Side-chain changes in a minibinder against a Saccharospirillum HEPN domain-containing protein

The target is a HEPN domain-containing protein from Saccharospirillum, or possibly one domain of it. Its binding site is largely helical and mixes hydrophobic side chains with polar and charged ones.

Target sequence: MNRRAQTNQLLYQARLMLDQAEVADAPALIDASEDAAMAFMHRAVRSALAEAAEAYGLALSPDRPLYDLLRQFGEQQPDAWEYRTTQEALTQPEHWLTRLHQAGEHWAGRVGQSAVKSESHDRIELVLSDDQSTTNHYRNWMTDLQQWVDRIRELGDYS

Starting binder, 65 residues: SDDDDEDEYDRIMGTIMVFMLVFEKKFGDIDDEEELEEAGEELLKKMMKMSPEEVERLAREYFGR

The predicted pose of the binder on its target:
Amino acid sequence: MNRRAQTNQLLYQARLMLDQAEVADAPALIDASEDAAMAFMHRAVRSALAEAAEAYGLALSPDRPLYDLLRQFGEQQPDAWEYRTTQEALTQPEHWLTRLHQAGEHWAGRVGQSAVKSESHDRIELVLSDDQSTTNHYRNWMTDLQQWVDRIRELGDYS
Amino acid sequence: SDDDDEDEYDRIMGTIMVFMLVFEKKFGDIDDEEELEEAGEELLKKMMKMSPEEVERLAREYFGR
């Protein structure tokens, strides 16, 4: 499996879902597309870390929880820039990476119940209180995520 | 009322999840960004118009029995 291709596909799928949410008329389609975009971005973070780990000869599975991946990465390569910068970002409660991770974990815990969007009380309170639409907020995360992936890939090139 | 919206959300989310799996299966090792863009847009557009029965049939075709 080409890990770089997998990361690219997840990022592209997330963009497709946001594009669909922006033009959709039906609330259920908007909500499902937004949740899917966020879930694909959540998976893309793990895929990008697994991709970065390949430069160090580490075979990480992107299907494992984020913190398990980071623990394994740090045990083998504690000085890796990709590991350290990601770990540092996750120590900041307001960082987009931390918020995306929290949103993805919350949604994954609810996907088997089929009520994520219908239970507005259970949705993570993000920037909705800041007068931004959910789609626009996720678009901002998508921008940050793409830049972070580019940076990780650039750092791996120096290894 | 509210149940109708939840049923529609679930149906759409199910289609999206199958889309992700079918896309990975069909195009799993393609890393040409332009090729992925064309394939993904076309596949998504088709699948969003499918009935639940059509989506299930497509999933069986790619994942077999």

All structures and binding effects described here are computed, and none has been measured. The binder's first helix runs across the site, from Tyr9 beside target Asp35, through Ile12, Met13 and Ile16 around target Ala32, to Phe23 on target Gln9 and Gln13. Its second helix meets target Gln9, Tyr12 and Met17. Each design makes several changes to the incumbent, the best design so far, and is compared with it.

Y9V/E24L/G40Y is predicted to impair binding severely. Binder Tyr9 lies against target Asp31, Ala32 and Asp35 and hydrogen-bonds to the last, a bond valine cannot make. Binder Glu24 and Gly40 only graze the target, although a tyrosine replacing glycine could crowd target Tyr12 and Leu16. The variant cannot be placed reliably, so these explanations remain conjecture.

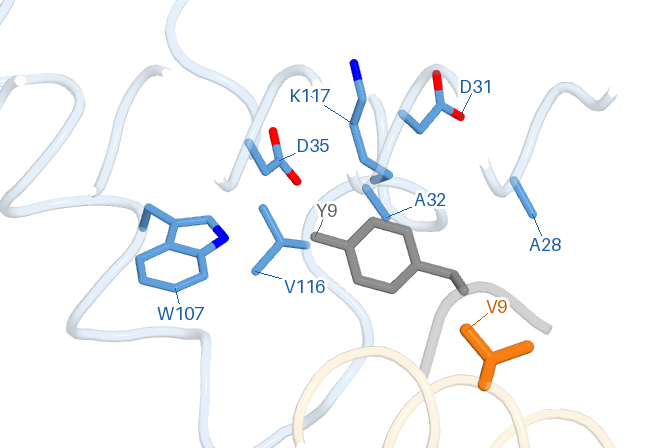
Y9V laid onto the incumbent's pose near target Asp31, Ala32 and Asp35, with the old side chain gray, the new one orange and target residues blue. The close-ups each come from a single predicted structure, whose polar contacts are dashed; the discussion ignores those that don't recur across predictions.

I12T/M20D/L36M ranks about level with the incumbent, still the starting binder. Binder Asp20 stays against target Phe40, but replaces methionine's packing on Gln13 and Arg43 with a hydrogen bond and a salt bridge. Binder Met36 adds target Tyr12, while Thr12 gives up target Ala28. Binder Phe27 also loses its backbone bond to target Gln9, so gains and losses may cancel.

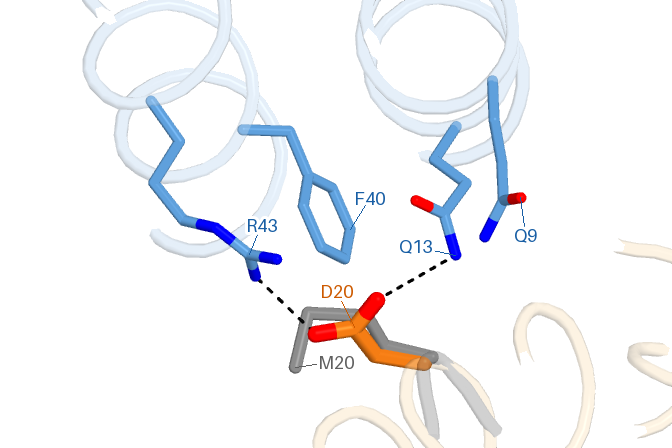
M20D with target Gln13, Phe40 and Arg43.

F19M/E41P/M48Q is expected to be a much weaker binder. The binder's Phe19 rests on target Met17, whereas Met19 finds no lasting partner, and its Leu44 leaves Met17 too. Binder positions 41 and 48 have little contact before or after, but proline lacks the backbone NH that a helix needs and may distort the second helix.

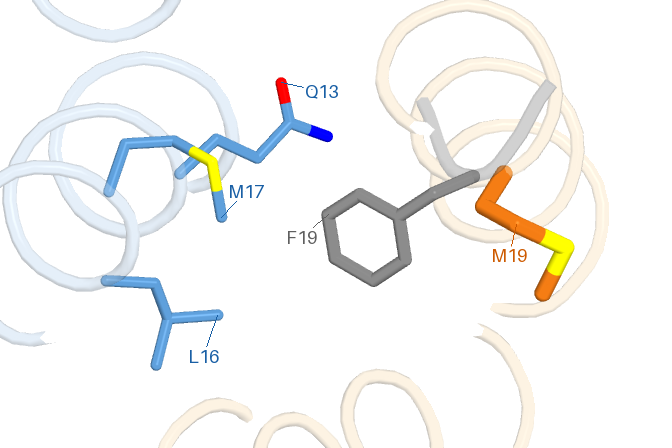
F19M with target Gln13, Leu16 and Met17.

Y9R/D31N/E37P ranks lower. Binder Arg9 forms a salt bridge with target Asp31 but abandons the tyrosine's packing and hydrogen bond at target Asp35, apparently a poor exchange. Binder Asn31 gains a hydrogen bond to target Asn2. Binder Pro37 preserves the contacts with target Tyr12, though a proline within the helix could carry its own cost.

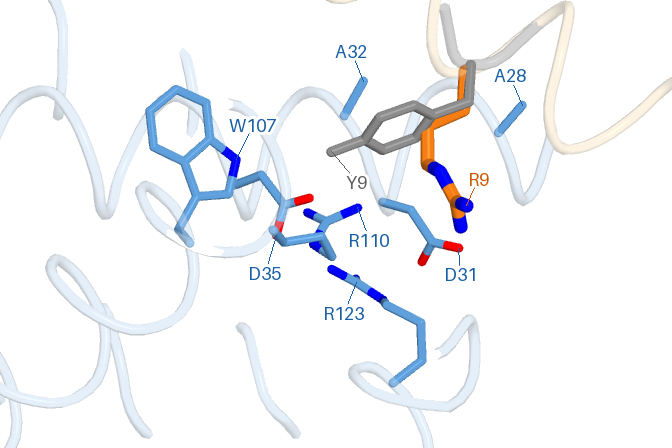
Y9R with target Asp31, Ala32 and Asp35.

I16H/I30V/E37K is predicted to be harmless, with no clear benefit. Binder His16 retains isoleucine's contacts with target Met17, Ala32 and Ala36, trades Phe40 for Ser33, and hydrogen-bonds to Gln20 and the Ala32 backbone. This pocket seems to accept a compact polar ring that finds partners. Binder Val30 remains peripheral, and Lys37 meets target Tyr12 as glutamate does.

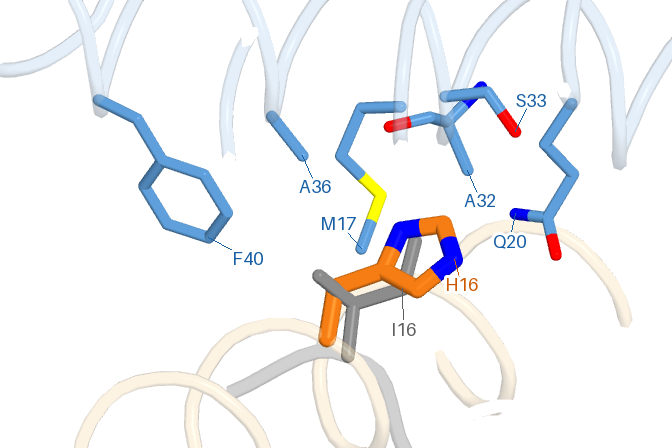
I16H with target Met17, Gln20, Ala32, Ser33, Ala36 and Phe40.

E6I/F19L/I30T is inferior by the score. Binder Ile6 merely brushes target Lys117 and His121, and Thr30 drifts out of contact. With leucine at binder position 19, the target's Met17 again loses both that residue and Leu44 as partners. The repetition suggests that the phenylalanine ring fills this space better than an aliphatic chain.

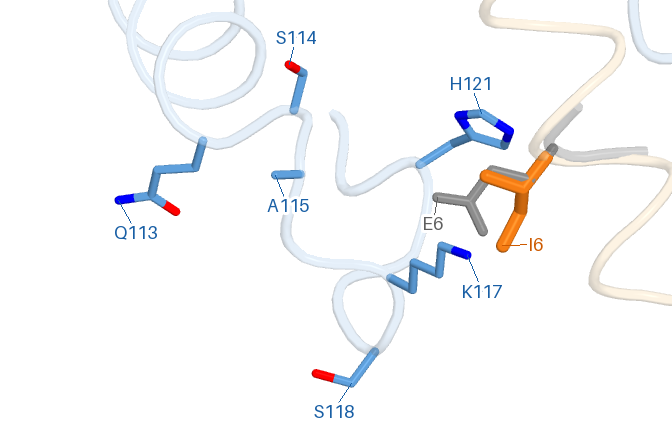
E6I with target Lys117 and His121.

I12W/F23L/D31L ranks far lower, and its position on the target is uncertain. In the incumbent, binder Ile12 fits against target Ala28, Leu29 and Ala32, where tryptophan may be too large. Leucine also shortens binder residue 23 over target Gln9 and Gln13, while binder Asp31 has little contact to lose. Without a dependable complex, the cause stays open.

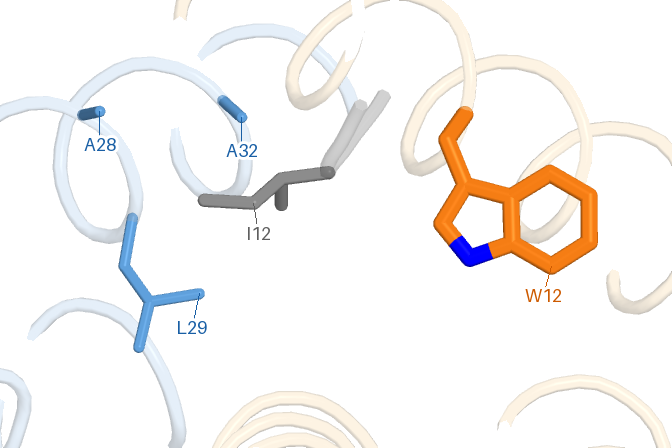
I12W laid onto the incumbent's pose beside target Ala28, Leu29 and Ala32.

M20D/F23M/G64A is predicted to improve binding and becomes the incumbent. Binder Asp20 again pairs with target Arg43 and hydrogen-bonds to Gln13 while touching Phe40, so its carboxylate suits the polar neighbors of that ring. Binder Met23 keeps phenylalanine's packing on target Gln9 and Gln13 and adds a backbone hydrogen bond to Gln9. Binder Ala64 makes no persistent contact. Since M20D earlier appeared in a neutral design, the gain may depend on the combination.

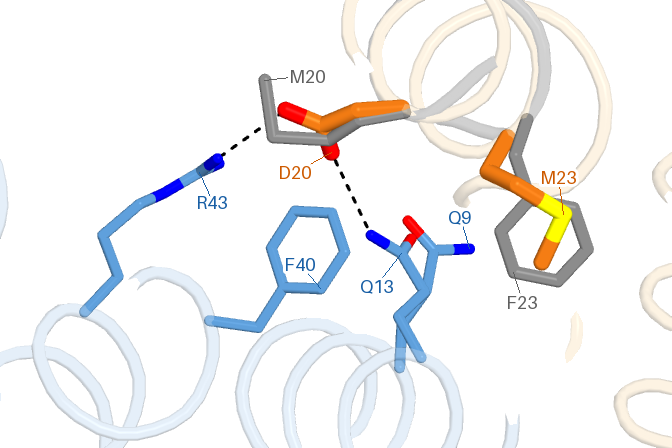
M20D and F23M with target Gln9, Gln13, Phe40 and Arg43.

For E6D/F19N/E41L, binding is predicted to be greatly impaired. Binder Phe19 now spans target Gln13, Leu16 and Met17, and asparagine reduces this to a hydrogen bond with Gln13. Binder Leu41 touches target Leu16 but loses the backbone bond to Tyr12. A new hydrogen bond from binder Asp6 to target Ser120 does not appear to compensate.

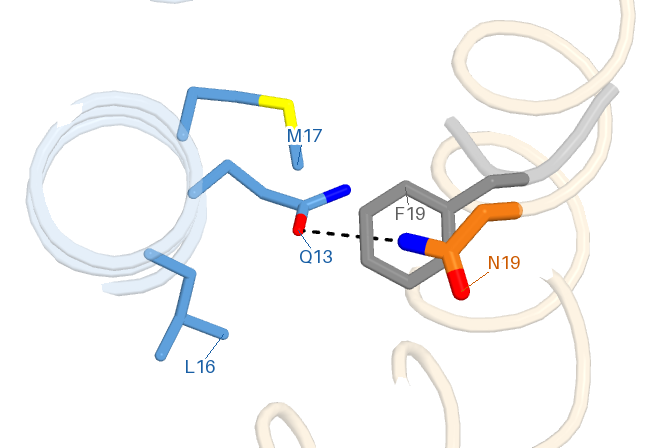
F19N with target Gln13, Leu16 and Met17.

E8H/D20P/G28S is markedly inferior by the score. Binder Pro20 still touches target Phe40, but the salt bridge to Arg43 and hydrogen bond to Gln13 vanish, as does the bond from binder Met23 to target Gln9. Proline may also bend the main contact helix. Binder His8 keeps target Ala28 and Ser28 gains target Met1, leaving the proline as the likeliest cause.

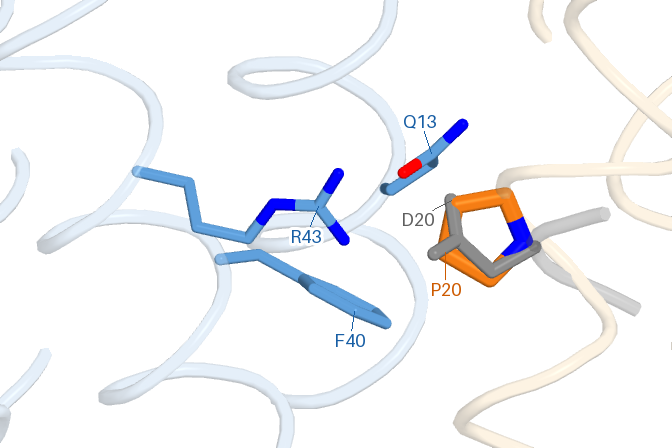
D20P with target Gln13, Phe40 and Arg43.

E6K/L36M/E41D is expected to be a stronger binder, and all three changes are carried forward. Binder Asp41 keeps the backbone bond to target Tyr12 and adds a side-chain hydrogen bond, perhaps because the shorter acid places its carboxylate better. Binder Met36 covers target Gln9 and Tyr12 as leucine does, and Lys6 only skims target Lys117. Elsewhere, binder Glu33 gains a hydrogen bond to target Asn8, while Phe19 slips off target Met17. The new polar bonds plausibly explain the gain, though no change is isolated.

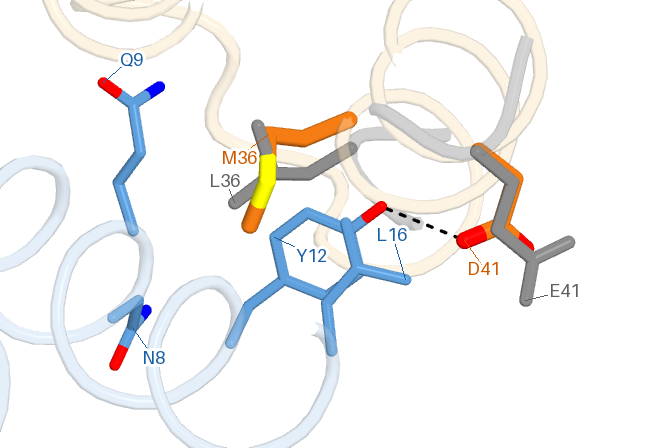
L36M and E41D with target Asn8, Gln9, Tyr12 and Leu16.

K6E/E8L/D31L leaves predicted binding essentially unchanged. Binder Leu8 sits on target Ala28 as glutamate does, and Leu31 picks up target Asn2. Restoring glutamate at binder position 6 removes only a glancing contact, which suggests that Lys6 contributes little to the preceding gain.

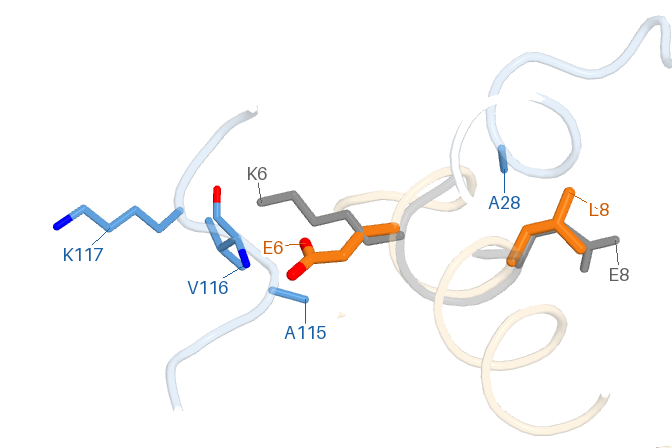
K6E and E8L with target Ala28 and Lys117.

E8Q/I16R/E33A is predicted to be very harmful. Binder Arg16 keeps target Met17 and hydrogen-bonds to Gln20, but loses isoleucine's contacts with Ala32, Ala36 and Phe40. Unlike histidine, the long, charged arginine seems unable to settle into the pocket. Binder Gln8 also leaves target Ala28, and Ala33 cannot supply the hydrogen bond to target Asn8.

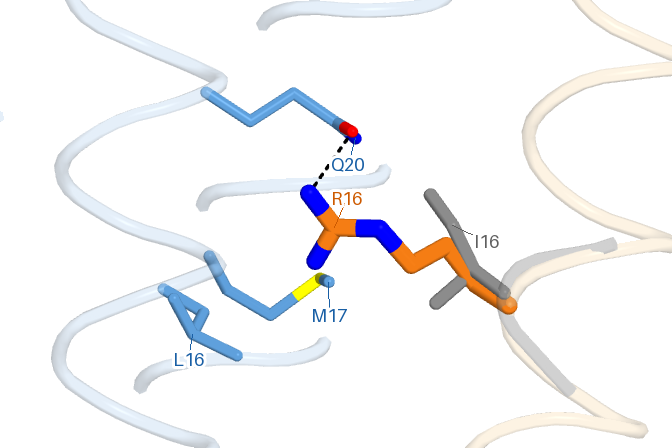
I16R with target Leu16, Met17 and Gln20, the earlier binder laid onto the new pose.

With Y9R/E24Y/M36S, the design is expected to be a weaker binder. Binder Arg9 again loses target Asp35, this time without a salt bridge, and Ser36 is too short to cover target Gln9 and Tyr12 as methionine does. Binder Tyr24 exchanges a backbone bond to target Gln9 for packing on Met1 and Gln6. Any of these losses could contribute.

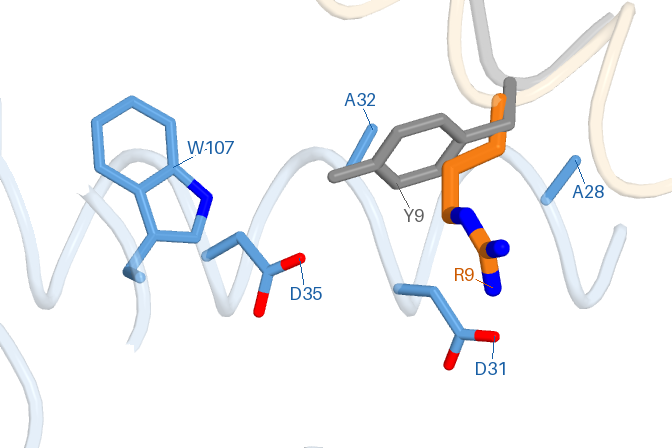
Y9R with target Ala28, Asp31, Ala32 and Asp35.

I12T/D31L/E33V neither rises nor falls appreciably in rank. Binder Thr12, branched like isoleucine but smaller, holds target Leu29 and Ala32 while releasing Ala28. Binder Leu31 reaches target Met1. Binder Val33 touches target Asn8 without a hydrogen bond, so that bond seems dispensable, pointing to Arg16 as the larger problem in the design that contains Ala33.

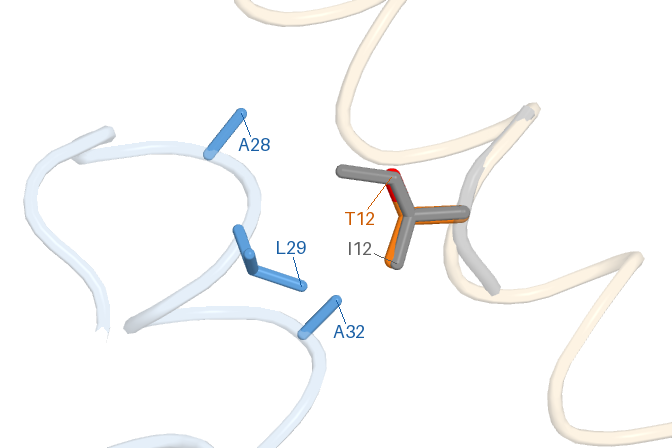
I12T with target Ala28, Leu29 and Ala32.

E8L/D20E/L44F is predicted to bind about as well as the incumbent. Binder Glu20 loses the hydrogen bond to target Gln13 but keeps Phe40 and the Arg43 salt bridge, suggesting that the charge matters more than the exact length. Binder Phe44 adds target Gln20 to leucine's contacts with Leu16 and Met17, and Leu8 remains on target Ala28.

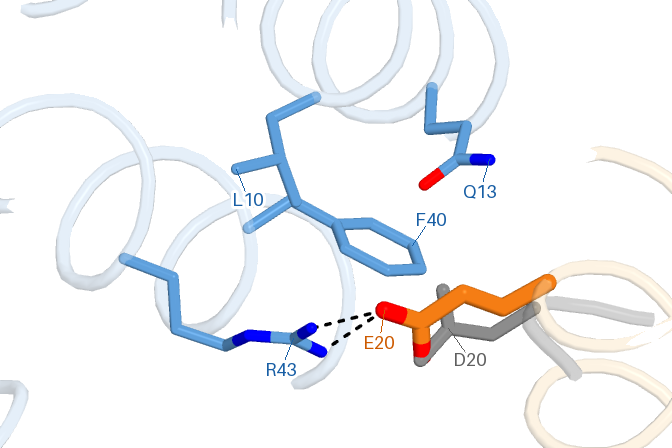
D20E with target Gln13, Phe40 and Arg43.

E8L/I12T/L44F is likewise comparable by the score. Binder Leu8 retains target Ala28, Thr12 loses it, and Phe44 again extends to target Gln20. The larger ring appears to fit, but its extra contact brings no evident advantage in either combination.

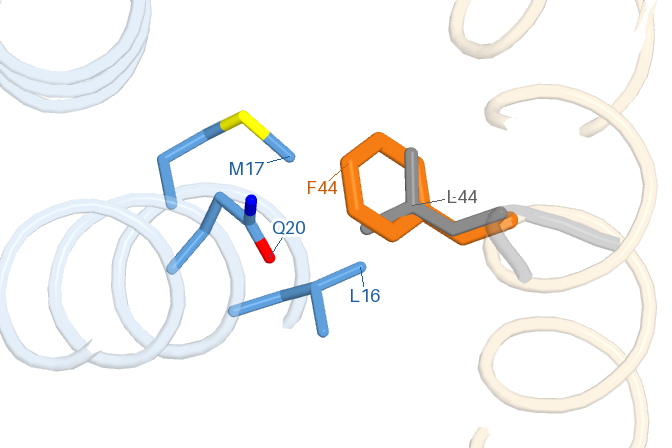
L44F with target Leu16, Met17 and Gln20.

K6E/D20M/M23F, which restores three starting residues, ranks far below the incumbent. Binder Met20 packs on target Gln13, Phe40 and Arg43 but forms neither the hydrogen bond nor the salt bridge. Binder Phe23 loses target Gln13 and the backbone bond to Gln9, and neighboring Glu24 loses its bond to Gln9 as well. Because K6E is tolerated in another design, the drop probably reflects positions 20 and 23, whose separate shares remain unresolved.

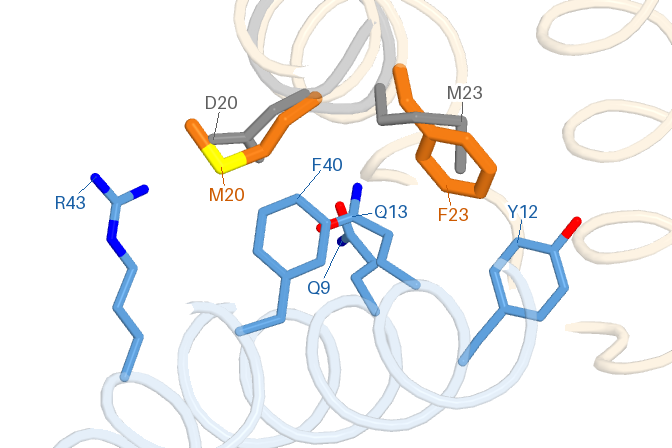
D20M and M23F with target Gln9, Tyr12, Gln13, Phe40 and Arg43.

The best design overall carries E6K/M20D/F23M/L36M/E41D/G64A. It is predicted to bind far better than the starting binder, and its interface is modelled with confidence.

Final sequence: SDDDDKDEYDRIMGTIMVFDLVMEKKFGDIDDEEEMEEAGDELLKKMMKMSPEEVERLAREYFAR

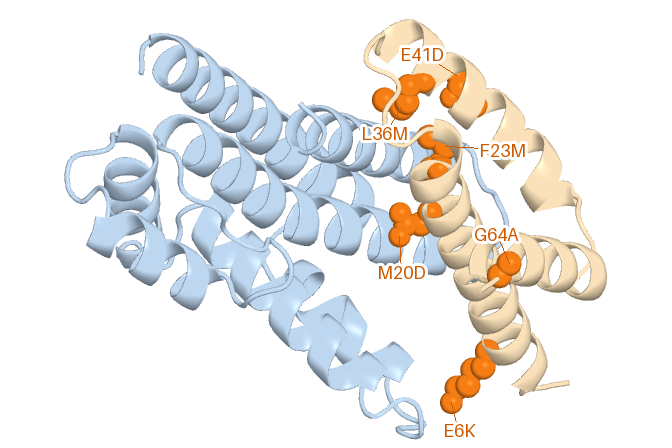
The whole final complex, with the target pale blue, the binder pale orange and side chains that differ from the start as orange spheres.

Although no change is tested alone, the predictions favor a closely fitted hydrophobic stretch with polar partners on either side. On the binder's first helix, they favor Tyr9 against target Asp35, a modest branched residue (isoleucine or threonine) at position 12 against target Leu29 and Ala32, and isoleucine or histidine at position 16 among target Met17, Ala32 and Ala36. Binder Met13, never varied, lies on target Ala32 and Trp107. Further along, the preferred binder residues are Phe19 over target Gln13 and Leu16, an acid at position 20 facing target Arg43, and Met23 over target Gln9, Tyr12 and Gln13.

On the binder's second helix, the predictions favor methionine or leucine at position 36 against target Gln9 and Tyr12, Asp41 hydrogen-bonded to Tyr12, and leucine or phenylalanine at position 44 on target Leu16 and Met17. Binder positions 6, 8, 31 and 33 appear more permissive. Features to avoid, as they occur only in lower-ranking designs, are prolines in the contact helices, replacements for Tyr9 or Phe19, tryptophan at position 12, arginine at position 16 and a residue as small as serine at position 36.